# Nanobody mutations against an SgcJ/EcaC family oxidoreductase

The target was a bacterial protein annotated as an SgcJ/EcaC family oxidoreductase, possibly a single domain of it. The site combined helical surfaces, a loop-rich stretch and nearby strand residues. All structures here were computed, so every effect on binding is a prediction rather than a measurement.

Target sequence: MTQDAPAREEDVRRIKEMFTELEAAATAHDAVALNGRFTADVTFTVADGRRFDGWEQIHAHHEERLEHHAEGFRTWFEIDAMAFPTPDVAVVSARQLWSAPHGEGVNTGTWVLTRKNGAWWFCAVQNTGVTAGQVY

Starting nanobody (VHH): QVQLQESGGGLVQAGGSLRLSCAASGRTESILYMAWFRQTPGKEREFVAAILFENEITLYADSVKGRLTISRGNAKNTVSLQMNVLKPDDTAVYYCAAYLTLSTSGKYYWGQGTQVTVSS

In silico complex, binder last:
């Protein structure tokens, strides 16, 4: 299905906004809000390689992690690329940056979204923690 | 801006039931989820239950699972908390909350609270 430029621009704008919503939820230390736009059957691989299947599993993980992110923790996203393999699927290459009183870092990730009934949802996430000197 | 109005609090004997209701008005289109919290004097507000508006996933604090049920109400932008098998430990001020996703940050909006008193 062919989609004209204005419709694609609106999808890009909405998906960028969804990443801003993730930042806001993390700042609020609110795991429910953080996962609010995930599908019920989302798959989520976190930066250390653990994989969580389904909304309940990743919510429990995020709740625990946000409890450990004490005062002064910040996180934000930089979107490096966004592709639409089909009109209803988006693949986003994003870096999640974080800073805390004791350090800072970055996770490189692929975020997959699907459109259902006119709304975009995160359906799969693969994060990788970036460490100096590691080679595959 | 969102305003929240709770109702349904009161005095009830242990083992009894109450149903709390909360209606949201104002700019409600940005509500991601609504929740109930409770607070006893000298303690911080404690999470009780939440329901996400788009997919209706529900979450409960361990202390209330199986006794309290959150659901969407019949009226638009209304949530209810059905409270069964009430215990004196459930005595608290119950607050309705809404979490909104706004362009600059997420925001919580709170109701005025409604007292629930469970006598033994």
């Amino acid at each position: 299905m062919t989609q004209d430029a204005p419709a694609r621009e609106e999808d890009v704008r909405r998906i960028k906004e969804m990443f801003t919503e993730l930042e806001a939820a993390a700042t609020a230390h609110d795991a429910v809000a953080l996962n609010g736009r995930f599908t019920a059957d989302v798959t989520f691989t976190v930066a250390d390689g653990r994989r969580f299947d389904g909304w309940e599993q990743i919510h429990a993980h995020h709740e625990e992690r946000l409890e450990h992110h004490a005062e002064g923790f910040r996180t934000w996203f930089e979107i490096d690329a966004m592709a639409f393999p089909t009109p209803d699927v988006a693949v986003v290459s994003a870096r999640q940056l974080w800073s805390a009183p004791h350090g800072e870092g970055v996770n490189t990730g692929t975020w997959v979204l699907t459109r259902k009934n006119g709304a975009w949802w995160f359906c799969a996430v693969q994060n990788t923690g970036v460490t100096a000197g590691q080679v595959y | 801006q969102v305003q929240l109005q709770e109702s349904g609090g009161g005095l009830v004997q242990a083992g009894g039931s109450l149903r709390l209701s909360c209606a949201a008005s104002g700019r409600t289109e940005s509500i991601l989820y609504m929740a109930w919290f409770r607070q006893t004097p000298g303690k911080e507000r404690e999470f009780v239950a939440a329901i996400l508006f788009e997919n209706e996933i529900t979450l409960y604090a361990d202390s209330v699972k199986g006794r309290l049920t959150i659901s969407r109400g019949n009226a638009k932008n209304t949530v209810s908390l059905q409270m069964n098998v009430l215990k004196p430990d459930d005595t608290a001020v119950y607050y309705c909350a809404a979490y909104l996703t706004l362009s600059t940050s997420g925001k919580y909006y709170w109701g005025q609270g409604t007292q629930v008193t469970v006598s033994s």

Residues are numbered sequentially along each chain, without an antibody numbering scheme. Mutations always refer to the nanobody. Each mutant was built on the current lead and compared with it, beginning with the starting design.

## The CDR2 and CDR3 loops

N55Q, in CDR2, was predicted to bind far more tightly and became the current lead. The starting design had no reliable docking position. In the mutant, Gln55 hydrogen-bonded to the backbone of target Gly36 and Phe38 and rested against target Ala40 and Trp55. Glutamine carries the same amide as asparagine on a longer arm, which probably let it reach those backbone groups.

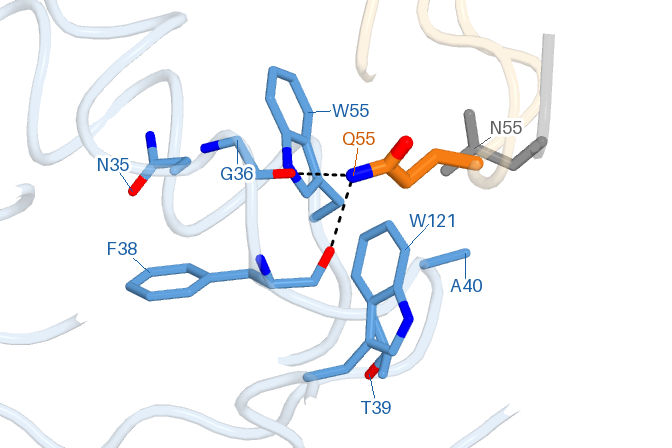
N55Q near target Gly36, Phe38, Ala40 and Trp55, with the old binder overlaid on the new pose (old side chain gray, new one orange, target residues blue). Here and below, any dashes link polar atoms that lie close in one sampled model; the discussion ignores those that don't recur across predictions.

S105G, in CDR3, scored about level with the current lead and was not kept. Ser105 had no consistent contact, and glycine only grazed target Glu21, so the serine side chain seemed to contribute little.

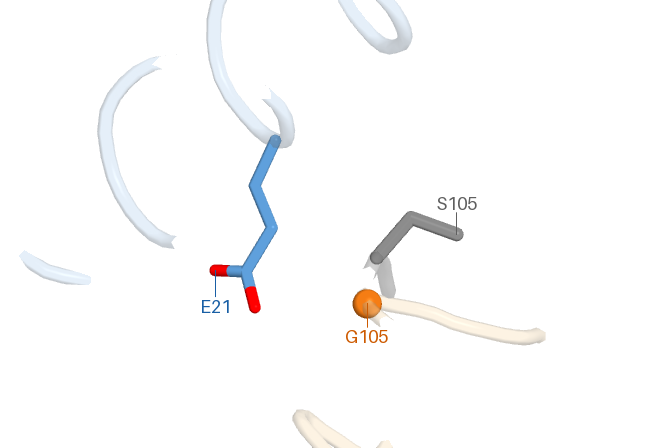
S105G beside target Glu21.

## CDR1 and CDR2 around target Val32 and Ala33

Y33A+L52T was expected to reduce affinity sharply. Tyr33 in CDR1 had covered target Val32 and Ala33 and hydrogen-bonded to the latter's backbone, while Leu52 in CDR2 had leaned on target Trp55. With both side chains shrunk, the nanobody no longer docked convincingly. Lost hydrophobic surface was a likely cause, but the pair could not show which mutation mattered more.

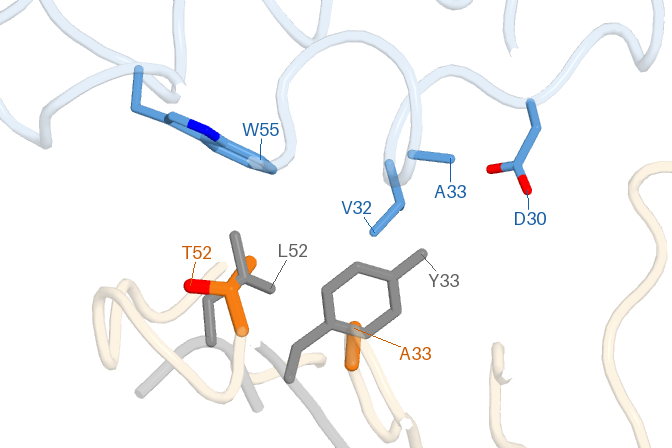
Y33A+L52T near target Val32, Ala33 and Trp55.

Y33D on its own scored far below the current lead. It too left no dependable pose. Aspartate removed the ring and put a negative charge by a nonpolar patch near target Asp30, plausibly adding repulsion to the loss of packing.

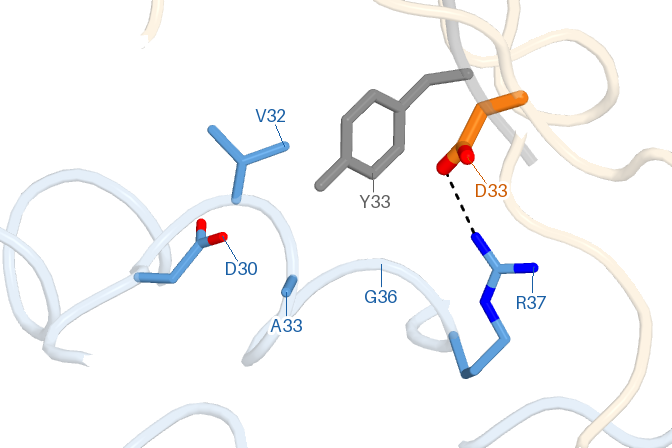
Y33D with target Asp30, Val32, Ala33, Gly36 and Arg37.

Y33S was predicted to bind more weakly. Ser33 made no lasting contact, and the nanobody's Leu59 lost target Val32, although Thr101 gained contact with target Arg37. A small neutral residue did less harm than aspartate, but apparently could not replace tyrosine's reach and surface.

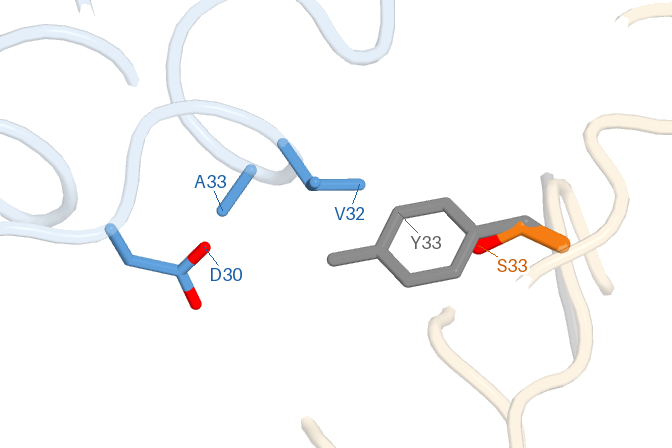
Y33S near target Asp30, Val32 and Ala33.

L52Y was expected to enhance affinity and became the current lead. Leucine had contacted only target Trp55. Tyrosine retained that contact, extended across target Val32 and Gly36, and hydrogen-bonded to the Val32 backbone. A ring with a polar tip seemed well suited to this mix of nonpolar surface and exposed backbone.

The surrounding contacts shifted too. Framework Phe47 met target Val32 and CDR2 Ile57 met target Ala40, while Gln55 lost target Trp55 and Leu59 lost target Val32.

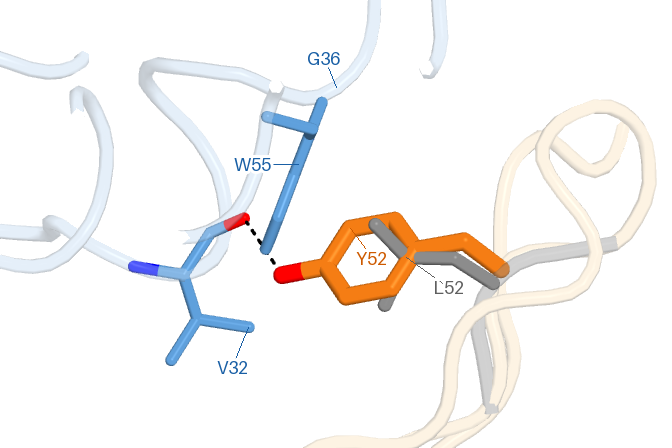
L52Y among target Val32, Gly36 and Trp55.

## CDR3 and CDR1 near the target's charged residues

Y99W+S103D, both in CDR3, scored below the current lead. Tryptophan lay against target Ala33, as Tyr99 had. Ser103 had only brushed target Glu17, whereas Asp103 used its backbone to hydrogen-bond to target Glu21, and Leu102 gained contact with target Arg14. These contacts did not explain the decline. An acid near two glutamates may have been unfavorable, but so may the larger ring.

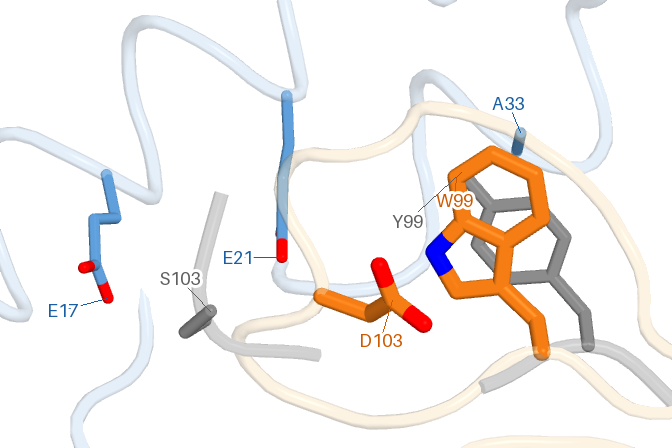
Y99W+S103D with target Glu17, Glu21 and Ala33.

With Y108F, also in CDR3, the nanobody was predicted to bind far more weakly. Tyr108 had both nestled against target Asp30 and hydrogen-bonded to it, and the mutant had no trustworthy pose. Phenylalanine lacks only the hydroxyl, which pointed to that hydrogen bond as an anchor.

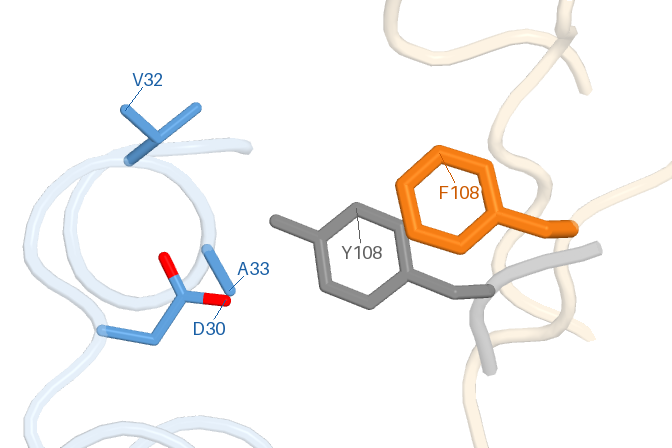
Y108F near target Asp30, Val32 and Ala33.

T101K left predicted affinity essentially unchanged and was set aside. Thr101, in CDR3, had made marginal contact with target Arg37. Lys101 hydrogen-bonded to that residue through its own backbone, and Leu102 reached target Arg14. The new charge formed no salt bridge, perhaps explaining why it brought no benefit.

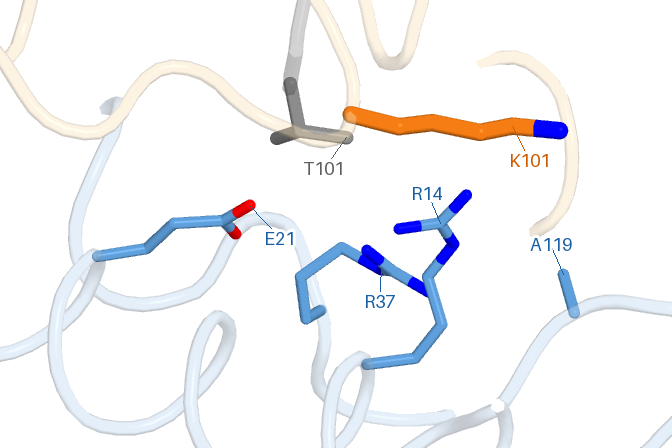
T101K with target Arg14, Glu21 and Arg37.

L32R, in CDR1, was expected to reduce affinity greatly. Leu32 had fitted against target Gly36, Arg37 and Trp121, and with arginine no clear binding mode emerged. A long cation was probably a poor match for a hydrophobic contact bordered by target Arg37 and Lys116.

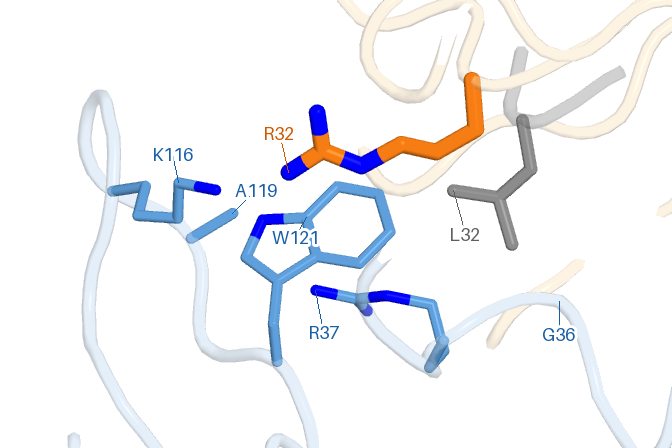
L32R near target Gly36, Arg37, Lys116 and Trp121.

T101S+S105G scored above the current lead and replaced it. In place of threonine's faint contact with target Arg37, Ser101 hydrogen-bonded to target Arg14 and Glu21. A small hydroxyl can both accept and donate hydrogen bonds, which suits such oppositely charged partners. Gly105 again only skimmed target Glu21, where serine had made no regular contact.

S105G alone had been neutral in an earlier lead, making Ser101 the likelier contributor. However, T101S was never tested alone, and glycine's flexibility may have helped the loop settle.

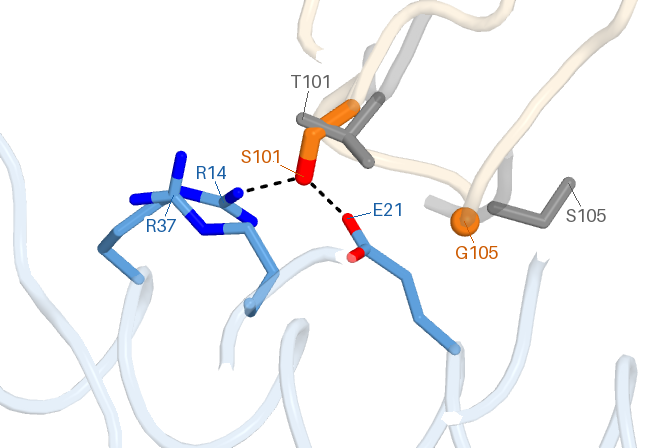
T101S+S105G near target Arg14, Glu21 and Arg37.

## The interface center and its rim

Y52W+G105S was predicted to bind much more weakly. Trp52 kept tyrosine's packing partners and added target Trp121, but its backbone hydrogen-bond partner was target Gly36 instead of Val32. Restoring Ser105 removed the light touch on target Glu21.

Nearby, Glu54 lost its salt bridge to target Lys116. Gln55 gave up its bond to target Gly36 and its packing against Ala40, instead bonding to the Ala40 backbone and contacting target Trp121. The bulkier ring may have displaced CDR2, though its effect could not be separated from that of G105S.

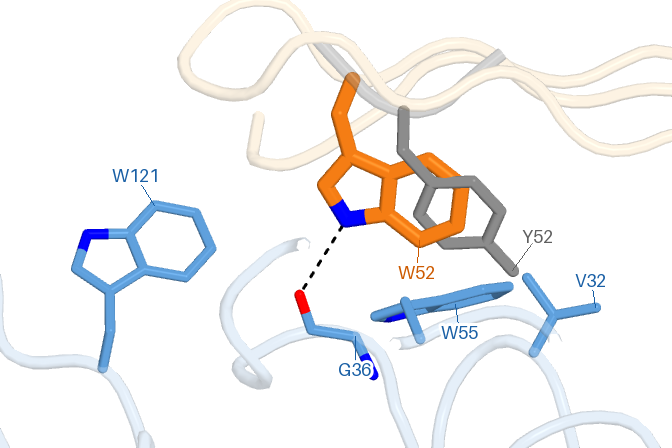
Y52W among target Val32, Gly36, Trp55 and Trp121.

Y108F, retested on the updated lead, again scored far below it. Without the tyrosine's hydrogen bond to target Asp30, the pose once more became uncertain. The added CDR3 contacts apparently could not compensate.

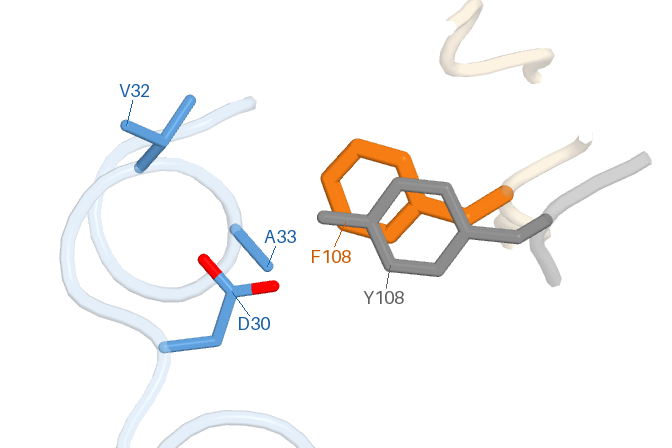
Y108F beside target Asp30, Val32 and Ala33.

E29D, in CDR1, made no appreciable difference to predicted binding and was not adopted. Neither acid engaged the target consistently, so shortening the side chain had little to disturb.

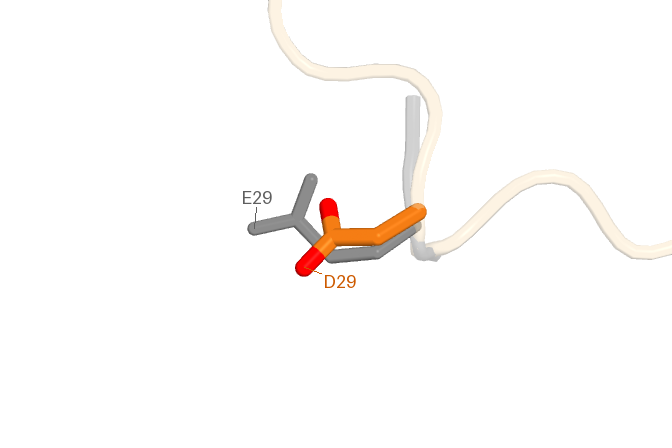
E29D, with no target residue close enough to draw.

E54F, in CDR2, scored about the same as the current lead, which stayed in place. Glu54 had formed a salt bridge with target Lys116 and lain against target Trp121, and phenylalanine preserved only the latter contact. Either aromatic packing offset the lost charge pair, or the salt bridge was worth little.

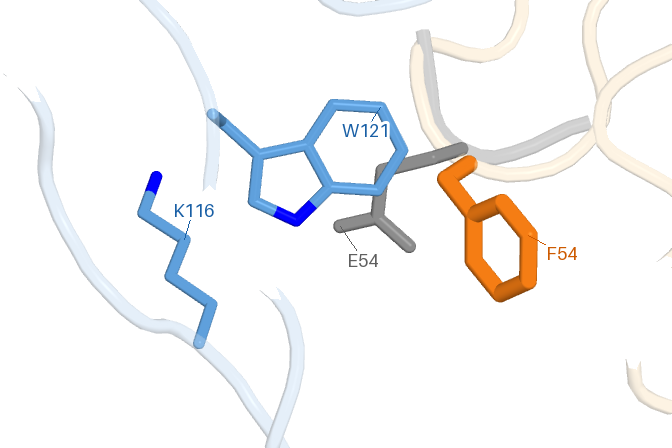
E54F next to target Lys116 and Trp121.

I57V+Y108F was expected to reduce affinity severely. Ile57 in CDR2 had contacted target Ala40, Trp55 and Glu56, and Tyr108 had held target Asp30, but the mutant could not be placed reliably. Y108F alone had already produced this result, so the effect of the shorter valine remained unknown.

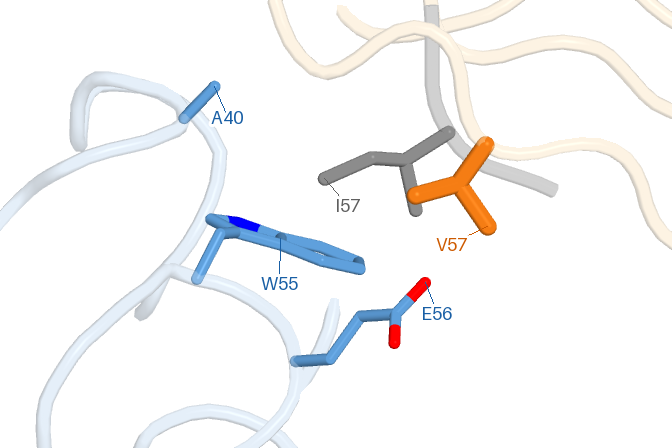
I57V near target Ala40, Trp55 and Glu56.

## What this target wants from a binder

The best design was L52Y+N55Q+T101S+S105G. It had a confidently modeled interface and was predicted to bind far more tightly than the starting nanobody.

Final sequence: QVQLQESGGGLVQAGGSLRLSCAASGRTESILYMAWFRQTPGKEREFVAAIYFEQEITLYADSVKGRLTISRGNAKNTVSLQMNVLKPDDTAVYYCAAYLSLSTGGKYYWGQGTQVTVSS

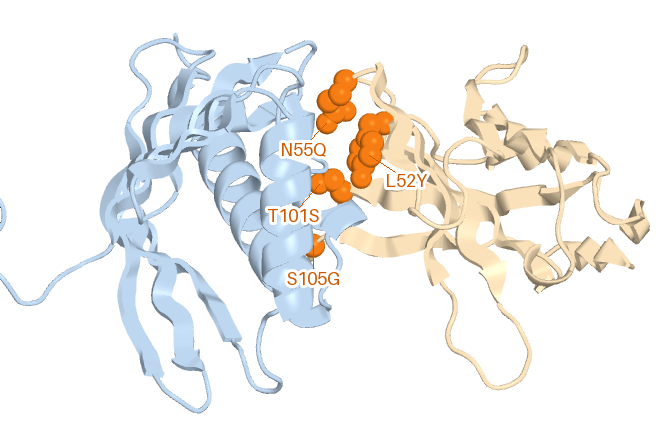
The final complex, with the target in pale blue, the nanobody in pale orange and side chains that differ from the start as orange spheres.

The predictions favored side chains that combined packing with hydrogen bonds to the target's exposed backbone. On the nanobody, that meant glutamine at 55 for target Gly36 and Phe38, tyrosine at 52 for target Val32, and tyrosine at 33 for target Ala33. They also favored Tyr108, with its hydroxyl on target Asp30, and hydrophobic Leu32 against target Arg37. In CDR3, small Ser101 bridged target Arg14 and Glu21, and was favored in combination with Gly105.

Nanobody Phe47, Ile57, Leu59 and Tyr99 supplied further packing, though none was mutated alone. Positions 29 and 54 tolerated the replacements tried.

The models argued against removing the hydroxyl at 108, putting a small or acidic residue at 33, and placing arginine at 32. Tryptophan at 52 or 99 and aspartate at 103 deserve caution, although each appeared only in a double mutant.